A phenylalanine on a helical face, with methionines, isoleucines and several charged residues for company, marked the site examined on the target, a gene transfer agent family protein from Robiginitomaculum sp. The binder was an antibody Fv, numbered here sequentially along each chain. All structures and binding outcomes came from computational prediction, and none was measured.

Target sequence: MNGYQKGDVAIKIEGRNYRLRLTLGSLAEIEERLDVKGPLALAEKIRSFGAKNRSNSEALTLLECLMCVAGHKGDVSVPHMVRRAKPMDYMPAIATLFEETFS

Starting design: VH: EVHLLESGGNLVQPGGSLRLSCAASGFTNGFSIESWVRQAPGKGLEWVSGVYLFFEFTDYADAVKGRFTITRDNSKNTLYLQMNSLRAEDTAIYYCAKDVLEKNITFTESWGQGTLVTVSS VL: DIQMTQSPSSLSASVGDRVTITCQASQDEDKSRAWYQQKPGKAPELRIYDTSTLQTGVPSRFSGSGSGTDFTFTISSLQPEDIATYYCQQSGFVVSTFGPGTKVDIK

Co-folded model of the target and the binder:
Amino acid sequence: MNGYQKGDVAIKIEGRNYRLRLTLGSLAEIEERLDVKGPLALAEKIRSFGAKNRSNSEALTLLECLMCVAGHKGDVSVPHMVRRAKPMDYMPAIATLFEETFS
Amino acid sequence: EVHLLESGGNLVQPGGSLRLSCAASGFTNGFSIESWVRQAPGKGLEWVSGVYLFFEFTDYADAVKGRFTITRDNSKNTLYLQMNSLRAEDTAIYYCAKDVLEKNITFTESWGQGTLVTVSS
Amino acid sequence: DIQMTQSPSSLSASVGDRVTITCQASQDEDKSRAWYQQKPGKAPELRIYDTSTLQTGVPSRFSGSGSGTDFTFTISSLQPEDIATYYCQQSGFVVSTFGPGTKVDIK
């Protein structure tokens, strides 16, 4: 897989392979896209994805952000593939990424 | 090493309520998944509910949605299961379990010894 | 919802026999697979995770394999202490599903 870095997490959306990445330098952009300030507010926002009335669009926004950090920015297939994703299917990968970044 | 100890199992009537506790001793990772798994007499294992601690994501088996609530008191390192509107089919040994998430892989690493809930009509 | 099956539901074998238990999931969703041993009156104990990885301290006679929807648990040489019921598990994030179990006895 071209472009992989240590700490990346691989995912598969409808048979295609993608990478997720989180860096401390990327947190500000993620916080802006999700309209939160600081890592505690980000964690609270992500917690809301498990609520009965959750917003799937915010969960998909997070997924897309992590793909862009991993080098998929400008890949025209990404917005299309993200819309086809079921966000809860990728929560283990997202949780792994946050655990590796903040532990 | 984590040791899990359940308590609160009892005999209750249908429609009653009960709260189970699971005290954990030893190191607890804020990136863990904690869960309740039950086993009716002579039957197999059935997952009931779980929570991922860092994001506090919770979910429930269809059979218990709306009746059971999983919560955690981090200051006491204790997991709870509030069970309301109990039915005879809820009769089981209830195990507390701690799951590990490693590299996108989840599995149940530790189990308590279980606490018996009997719902008799 | 994911449904899990296991075969056989029970078996009897002699000490030293190779024992194979299979587990099928209703869908291939790239989820974690594990195998647990439960002895009578005891809590379950992990034996295999991530399809084929032995938990620390598990004897090398235990093994796991599989891909897609089909997964296999094998005891290469059955020992008396292996009498138990064995469960497969498929885990998503916080949700998991267990197979119905396979009871293993000695002839």

In the starting model, heavy-chain Y52, F54, F55 and F57 of CDR-H2 covered a largely nonpolar target surface that included I46, M88, M91, A95 and F98. Light-chain F93 lay against target M91, P92 and A95, while CDR-H1 and CDR-H3 reached toward target E99 and E100. Each candidate was made from and compared with the baseline, the best design up to that point.

Against the baseline, the heavy-chain L101→R candidate won on predicted affinity. The leucine in CDR-H3 had rested on target A95, whereas the arginine formed a salt bridge with target E99 and hydrogen bonds to T96 and the P92 backbone. Heavy-chain Y52 also gained a hydrogen bond to target E99, although heavy-chain N104 lost some contacts. A long, positive side chain appeared to suit this acidic edge of the site, and the substitution was carried forward.

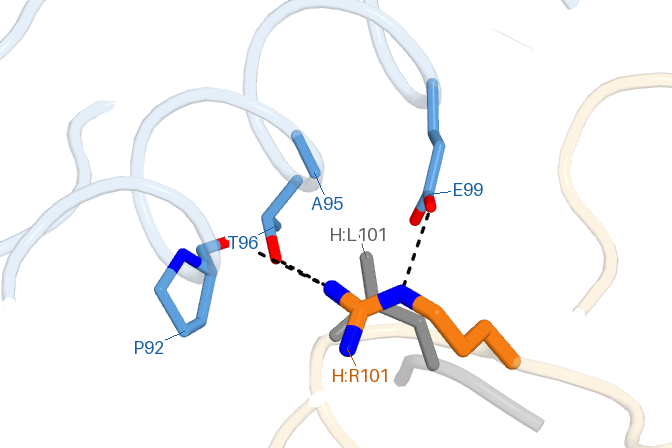
Heavy-chain L101→R beside target P92, A95, T96 and E99, with the old side chain gray, the new one orange and target residues blue. Dashes in these pictures mark polar contacts in a single prediction; the text goes by what most predictions agree on, which may be fewer bonds.

Heavy-chain F57→V + light-chain F93→Y was examined next, and predicted binding was greatly diminished. The heavy-chain ring had covered target G50, M88 and M91, and the light-chain ring M91, P92 and A95. The candidate could not be placed reliably on the target, and the loss could not be assigned to either substitution alone.

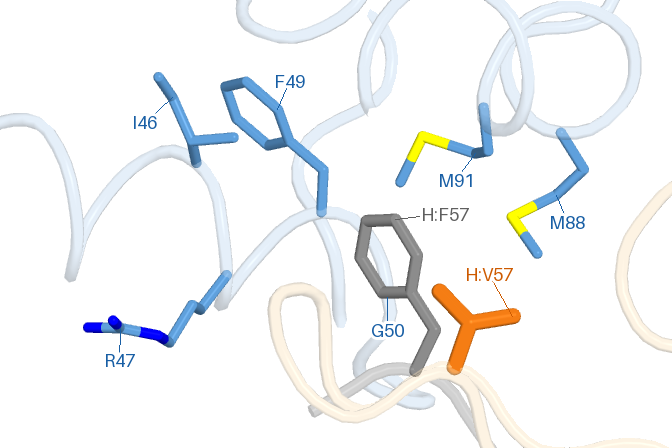
Heavy-chain F57→V with target I46, R47, G50, M88 and M91.

Introduced into the binder, light-chain F93→S gave a computed affinity that was severely compromised. No dependable bound structure emerged. Serine is small and polar, so it probably could not replace the nonpolar surface that this CDR-L3 phenylalanine had presented to target M91, P92 and A95.

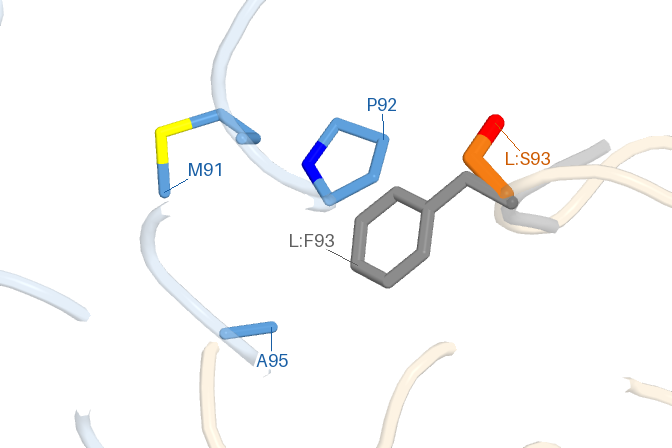
Light-chain F93→S, laid onto the earlier design's pose, with target M91, P92 and A95.

Modelling of heavy-chain F55→R against the target placed it far below the baseline. The phenylalanine had sat among target I46, M91, I94, A95 and F98, at the hydrophobic centre of the site. The new binding arrangement was uncertain, but the cost of burying a charge among these residues offered a likely explanation.

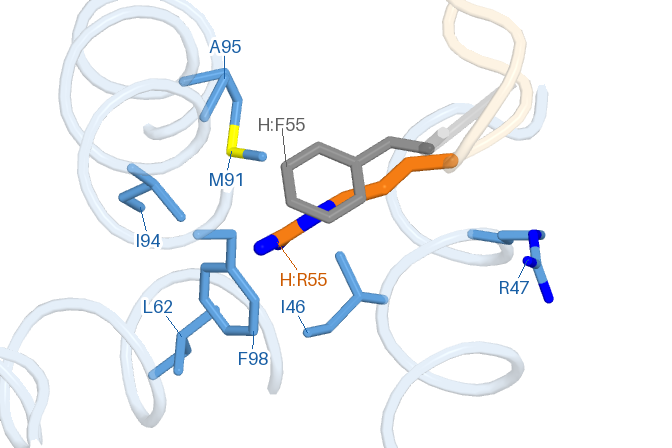
Heavy-chain F55→R, superimposed on the earlier design's pose, among target I46, M91, I94, A95 and F98.

In this binder, heavy-chain F57→T did not appreciably alter predicted binding. Threonine gave up the packing on target G50 and M88 and only grazed M91, while heavy-chain F54 picked up target A43. The phenyl ring seemed either to contribute little or to be readily compensated for. The baseline was retained.

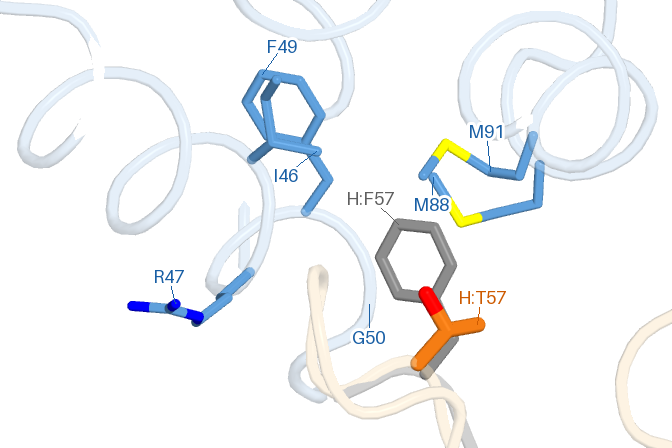
Heavy-chain F57→T near target G50, M88 and M91.

With heavy-chain Y52→Q + F54→D + F57→L, the binder was expected to bind the target far worse. These substitutions stripped CDR-H2 of rings that had met target A95, F98, M88 and M91, along with the hydroxyl bonded to target E99. Lost aromatic packing was a plausible cause, but the complex was too uncertain to interpret and the individual effects were not separable.

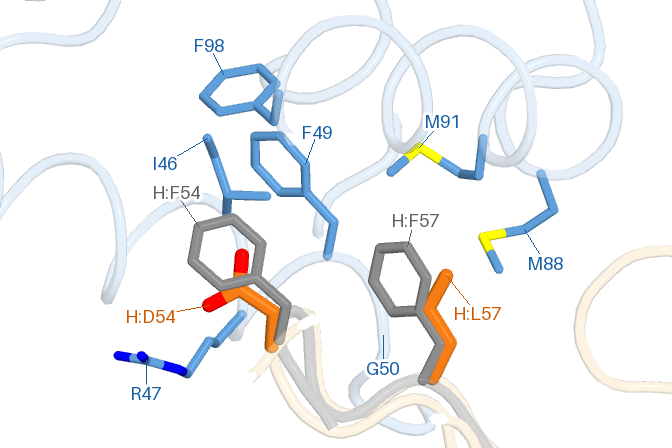
Heavy-chain F57→L and F54→D, laid onto the earlier design's pose, with target R47, G50, M88, M91 and F98.

Compared with the baseline, heavy-chain F31→L + heavy-chain F55→L + light-chain F93→M lost heavily on modelled affinity. Together the phenylalanines had spanned the target helix from M91 to E99, and no trustworthy placement was found without them. All the replacements were nonpolar, which suggested that hydrophobicity alone was insufficient at one or more of these positions.

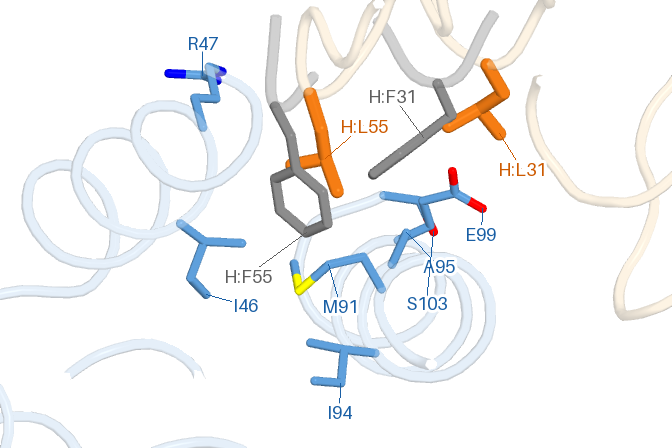
Heavy-chain F55→L and F31→L with target I46, M91, A95, E99 and S103.

When heavy-chain F57→W was examined, predicted binding to the target was enhanced. Tryptophan kept the contacts with target G50 and M91, left M88, and both packed against I46 and R47 and hydrogen-bonded to their backbone. Heavy-chain F55 exchanged target I94 and A95 for R47. The indole offers a broader face and an NH donor that phenylalanine lacks, which probably accounted for the gain. This candidate became the baseline.

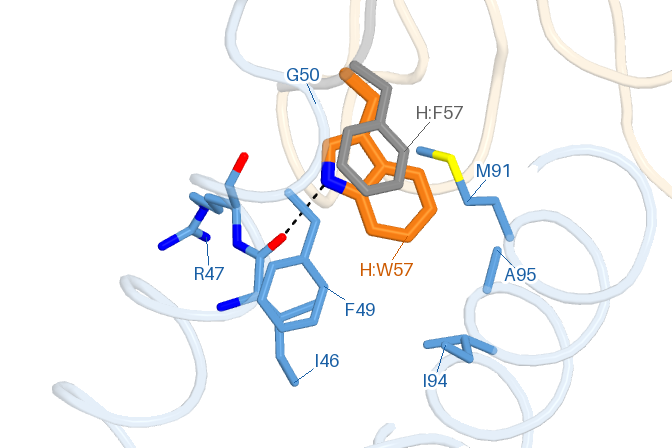
Heavy-chain F57→W with target I46, R47, G50, M91 and I94.

Introduced together, heavy-chain L53→I + light-chain G92→L gave an improved computed affinity. Heavy-chain position 53 made no consistent contact with the target in either form. The light-chain leucine placed a side chain against target M88 where glycine had offered none, and light-chain F93 also reached that methionine. Better coverage of target M88 was the visible change, although neither substitution was tested alone. Both were carried forward.

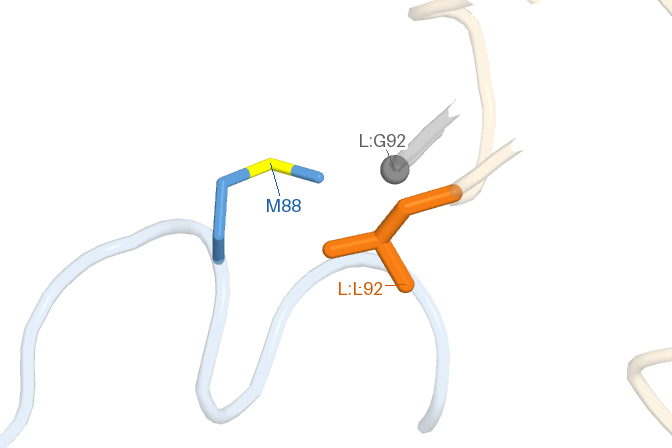
Light-chain G92→L beside target M88.

Modelling of heavy-chain T58→I placed it about level with the baseline. Neither side chain at this CDR-H2 position engaged the target steadily. A hydrogen bond appeared between the backbone of heavy-chain K103 and target T96 without evident benefit, and the threonine was kept.

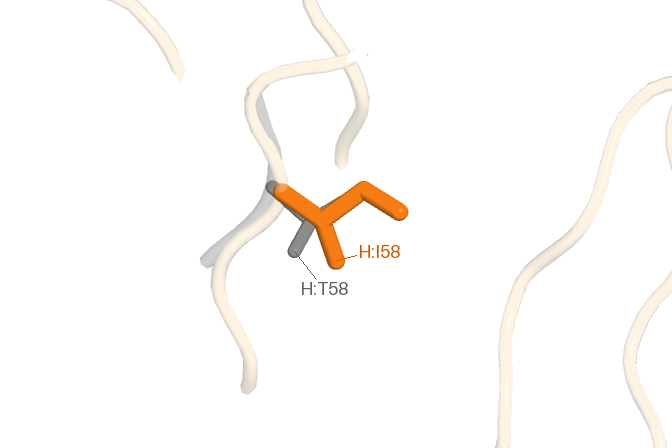
Heavy-chain T58→I, with no target residue near enough to be drawn.

In this binder, heavy-chain F31→V + F54→H sharply reduced predicted binding. The shorter valine in CDR-H1 lost the packing against target E99 and S103. The histidine only brushed target R47 and E99, without the backbone hydrogen bond to R47 made previously, and heavy-chain W57 lost its bond to the target I46 backbone. The interface thus appeared to loosen in both loops, with the share of each substitution unresolved.

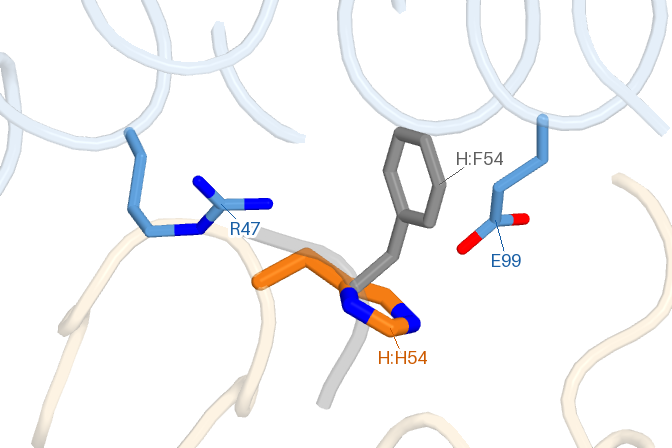
Heavy-chain F54→H with target R47 and E99.

Against the baseline, the light-chain D30→N candidate roughly tied on predicted affinity. This CDR-L1 position had no stable target contact with or without its charge, consistent with the neutral result. Heavy-chain E56 gained packing against target R47, but the substitution was not adopted.

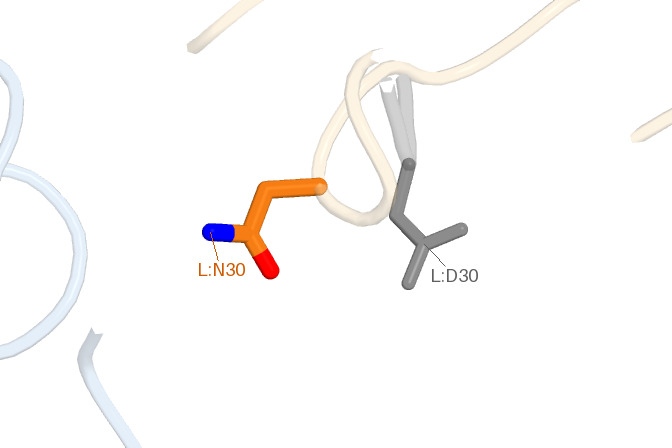
Light-chain D30→N, with no target residue within drawing range.

Heavy-chain Y52→F was then examined, and modelled binding was diminished by it. The ring still lay on target A95, but removing the hydroxyl eliminated the hydrogen bond to target E99. A new contact between heavy-chain F31 and target F98 did not make up the difference. Because the side chains differ only by that hydroxyl, the comparison pointed to a useful role for the bond.

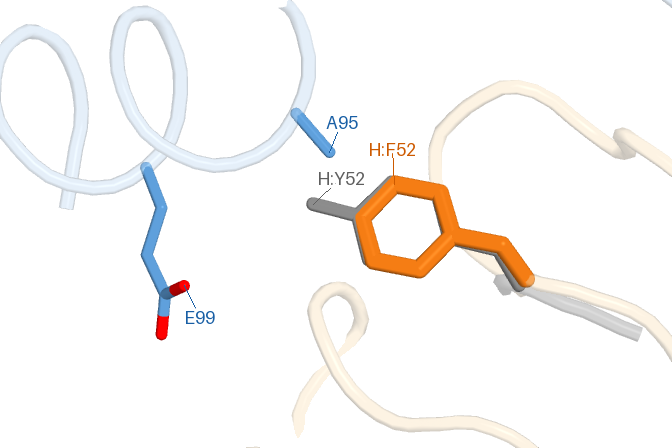
Heavy-chain Y52→F with target A95 and E99.

Introduced on its own, light-chain F93→Y gave a predicted affinity that was much weaker. Tyrosine stayed against target M88 and P92 but lost A95, and light-chain L92 came off target M88. New packing by heavy-chain F55 and E56 did not compensate. Here an added hydroxyl found no hydrogen-bonding partner on the target and probably disturbed a close nonpolar fit. The same effect may have contributed to the earlier loss with heavy-chain F57→V.

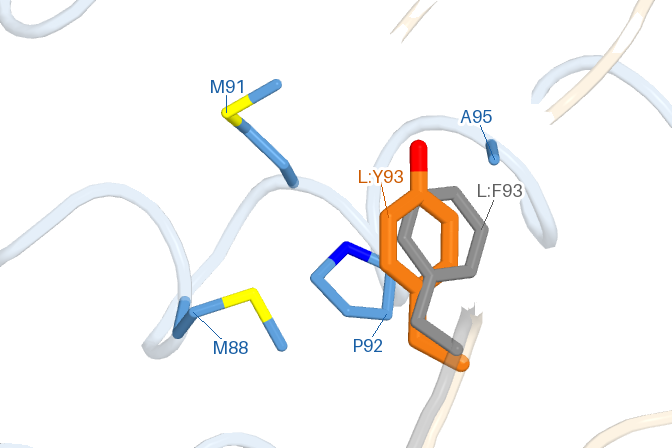
Light-chain F93→Y with target M88, M91, P92 and A95.

The prediction for heavy-chain Y52→L placed it far below the baseline. Leucine made only marginal contact with target A95 and could not hydrogen-bond to E99, and extra packing by heavy-chain F31 and F54 did not offset this. The loss exceeded that with phenylalanine, suggesting that the ring and the hydroxyl each contributed.

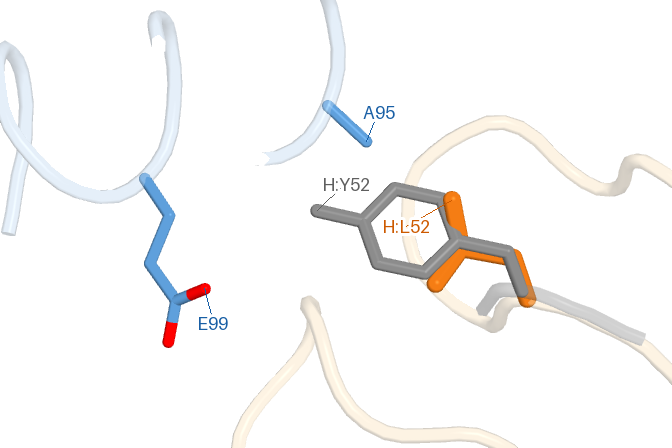
Heavy-chain Y52→L with target A95 and E99.

In this binder, light-chain E29→I + L92→Y left computed binding essentially unchanged. The tyrosine preserved the packing on target M88, hydrogen-bonded to its backbone and reached target P92. The isoleucine skimmed target M88, where the glutamate had made no steady contact. The contacts did not explain why these additions brought no gain, and neither substitution was kept.

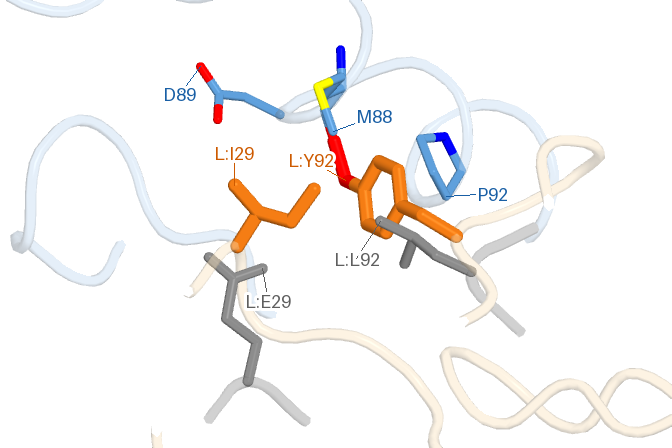
Light-chain L92→Y and E29→I with target M88, D89 and P92.

With heavy-chain E56→G + heavy-chain F107→Y + light-chain L92→K, the binder was expected to bind the target better. The lysine still packed against target M88 and added a salt bridge to D89, although light-chain D30 now lay near that same negative charge. Heavy-chain position 56 remained at the margin of target R47, position 107 had no steady contact, and heavy-chain W57 regained packing on target R47. The salt bridge was a plausible source of the gain but was not isolated. All three substitutions entered the baseline.

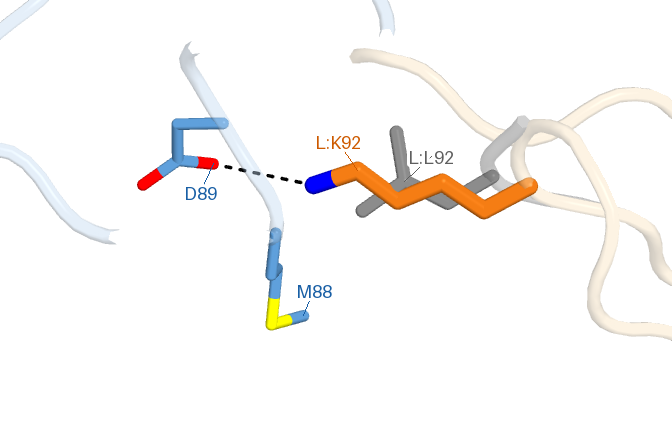
Light-chain L92→K with target M88 and D89.

Against that baseline, the heavy-chain F55→M candidate lost by a wide margin on predicted affinity. Methionine kept target I46 but traded R47 and F98 for M91, I94 and A95. Meanwhile, heavy-chain W57 lost its packing on target I46 and R47 and its hydrogen bond to the I46 backbone. The rigid phenyl ring may therefore have both filled the centre of the site and supported the nearby tryptophan, which a flexible side chain did not do.

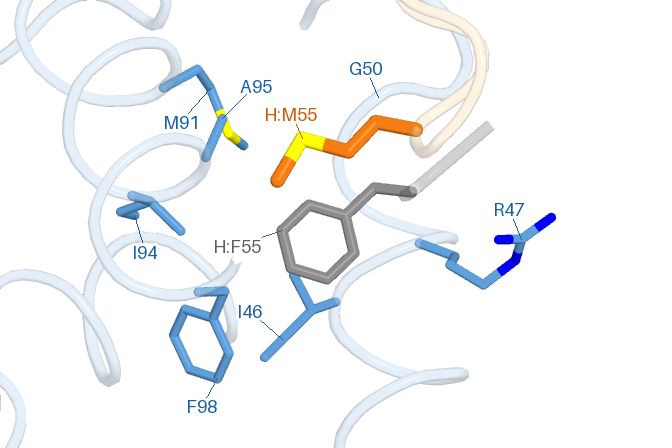
Heavy-chain F55→M among target I46, R47, M91, I94, A95 and F98.

The best design overall carried heavy-chain L53→I + E56→G + F57→W + L101→R + F107→Y and light-chain G92→K. It was predicted to bind far better than the starting design, and its interface was modelled with confidence.

Final design: VH: EVHLLESGGNLVQPGGSLRLSCAASGFTNGFSIESWVRQAPGKGLEWVSGVYIFFGWTDYADAVKGRFTITRDNSKNTLYLQMNSLRAEDTAIYYCAKDVREKNITYTESWGQGTLVTVSS VL: DIQMTQSPSSLSASVGDRVTITCQASQDEDKSRAWYQQKPGKAPELRIYDTSTLQTGVPSRFSGSGSGTDFTFTISSLQPEDIATYYCQQSKFVVSTFGPGTKVDIK

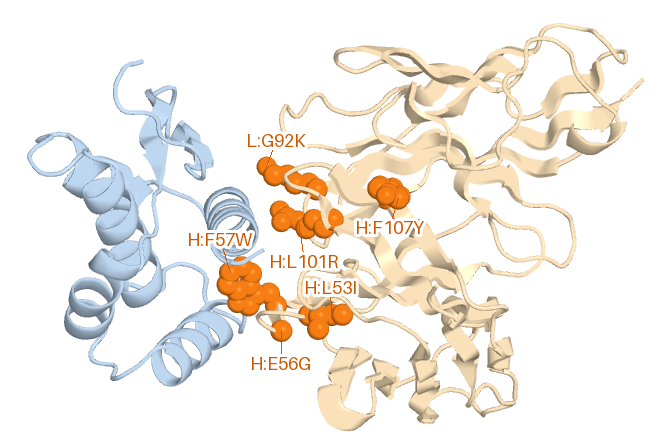
The whole final complex, with the target pale blue, the binder pale orange and side chains that differ from the start as orange spheres.

Taken together, the predictions favored aromatic side chains over the nonpolar centre of the site. These were phenylalanine at heavy-chain 55 against target I46, R47 and F98, phenylalanine at light-chain 93 against target M91, P92 and A95, and tryptophan at heavy-chain 57, which combined packing with hydrogen bonding to the target backbone. Heavy-chain 52 was best served by tyrosine, with its ring on target A95 and its hydroxyl on E99.

At the acidic edges, the models preferred long, positive side chains: arginine at heavy-chain 101 for target E99 and, less certainly, lysine at light-chain 92 for target M88 and D89. They also favored keeping heavy-chain F31 and F54, although these were only changed in combinations. They disfavored charged or flexible replacements at heavy-chain 55, hydroxyl-bearing ones at light-chain 93, and loss of the ring or hydroxyl at heavy-chain 52. Single substitutions at positions out of contact, heavy-chain 58 and light-chain 30, offered no predicted advantage.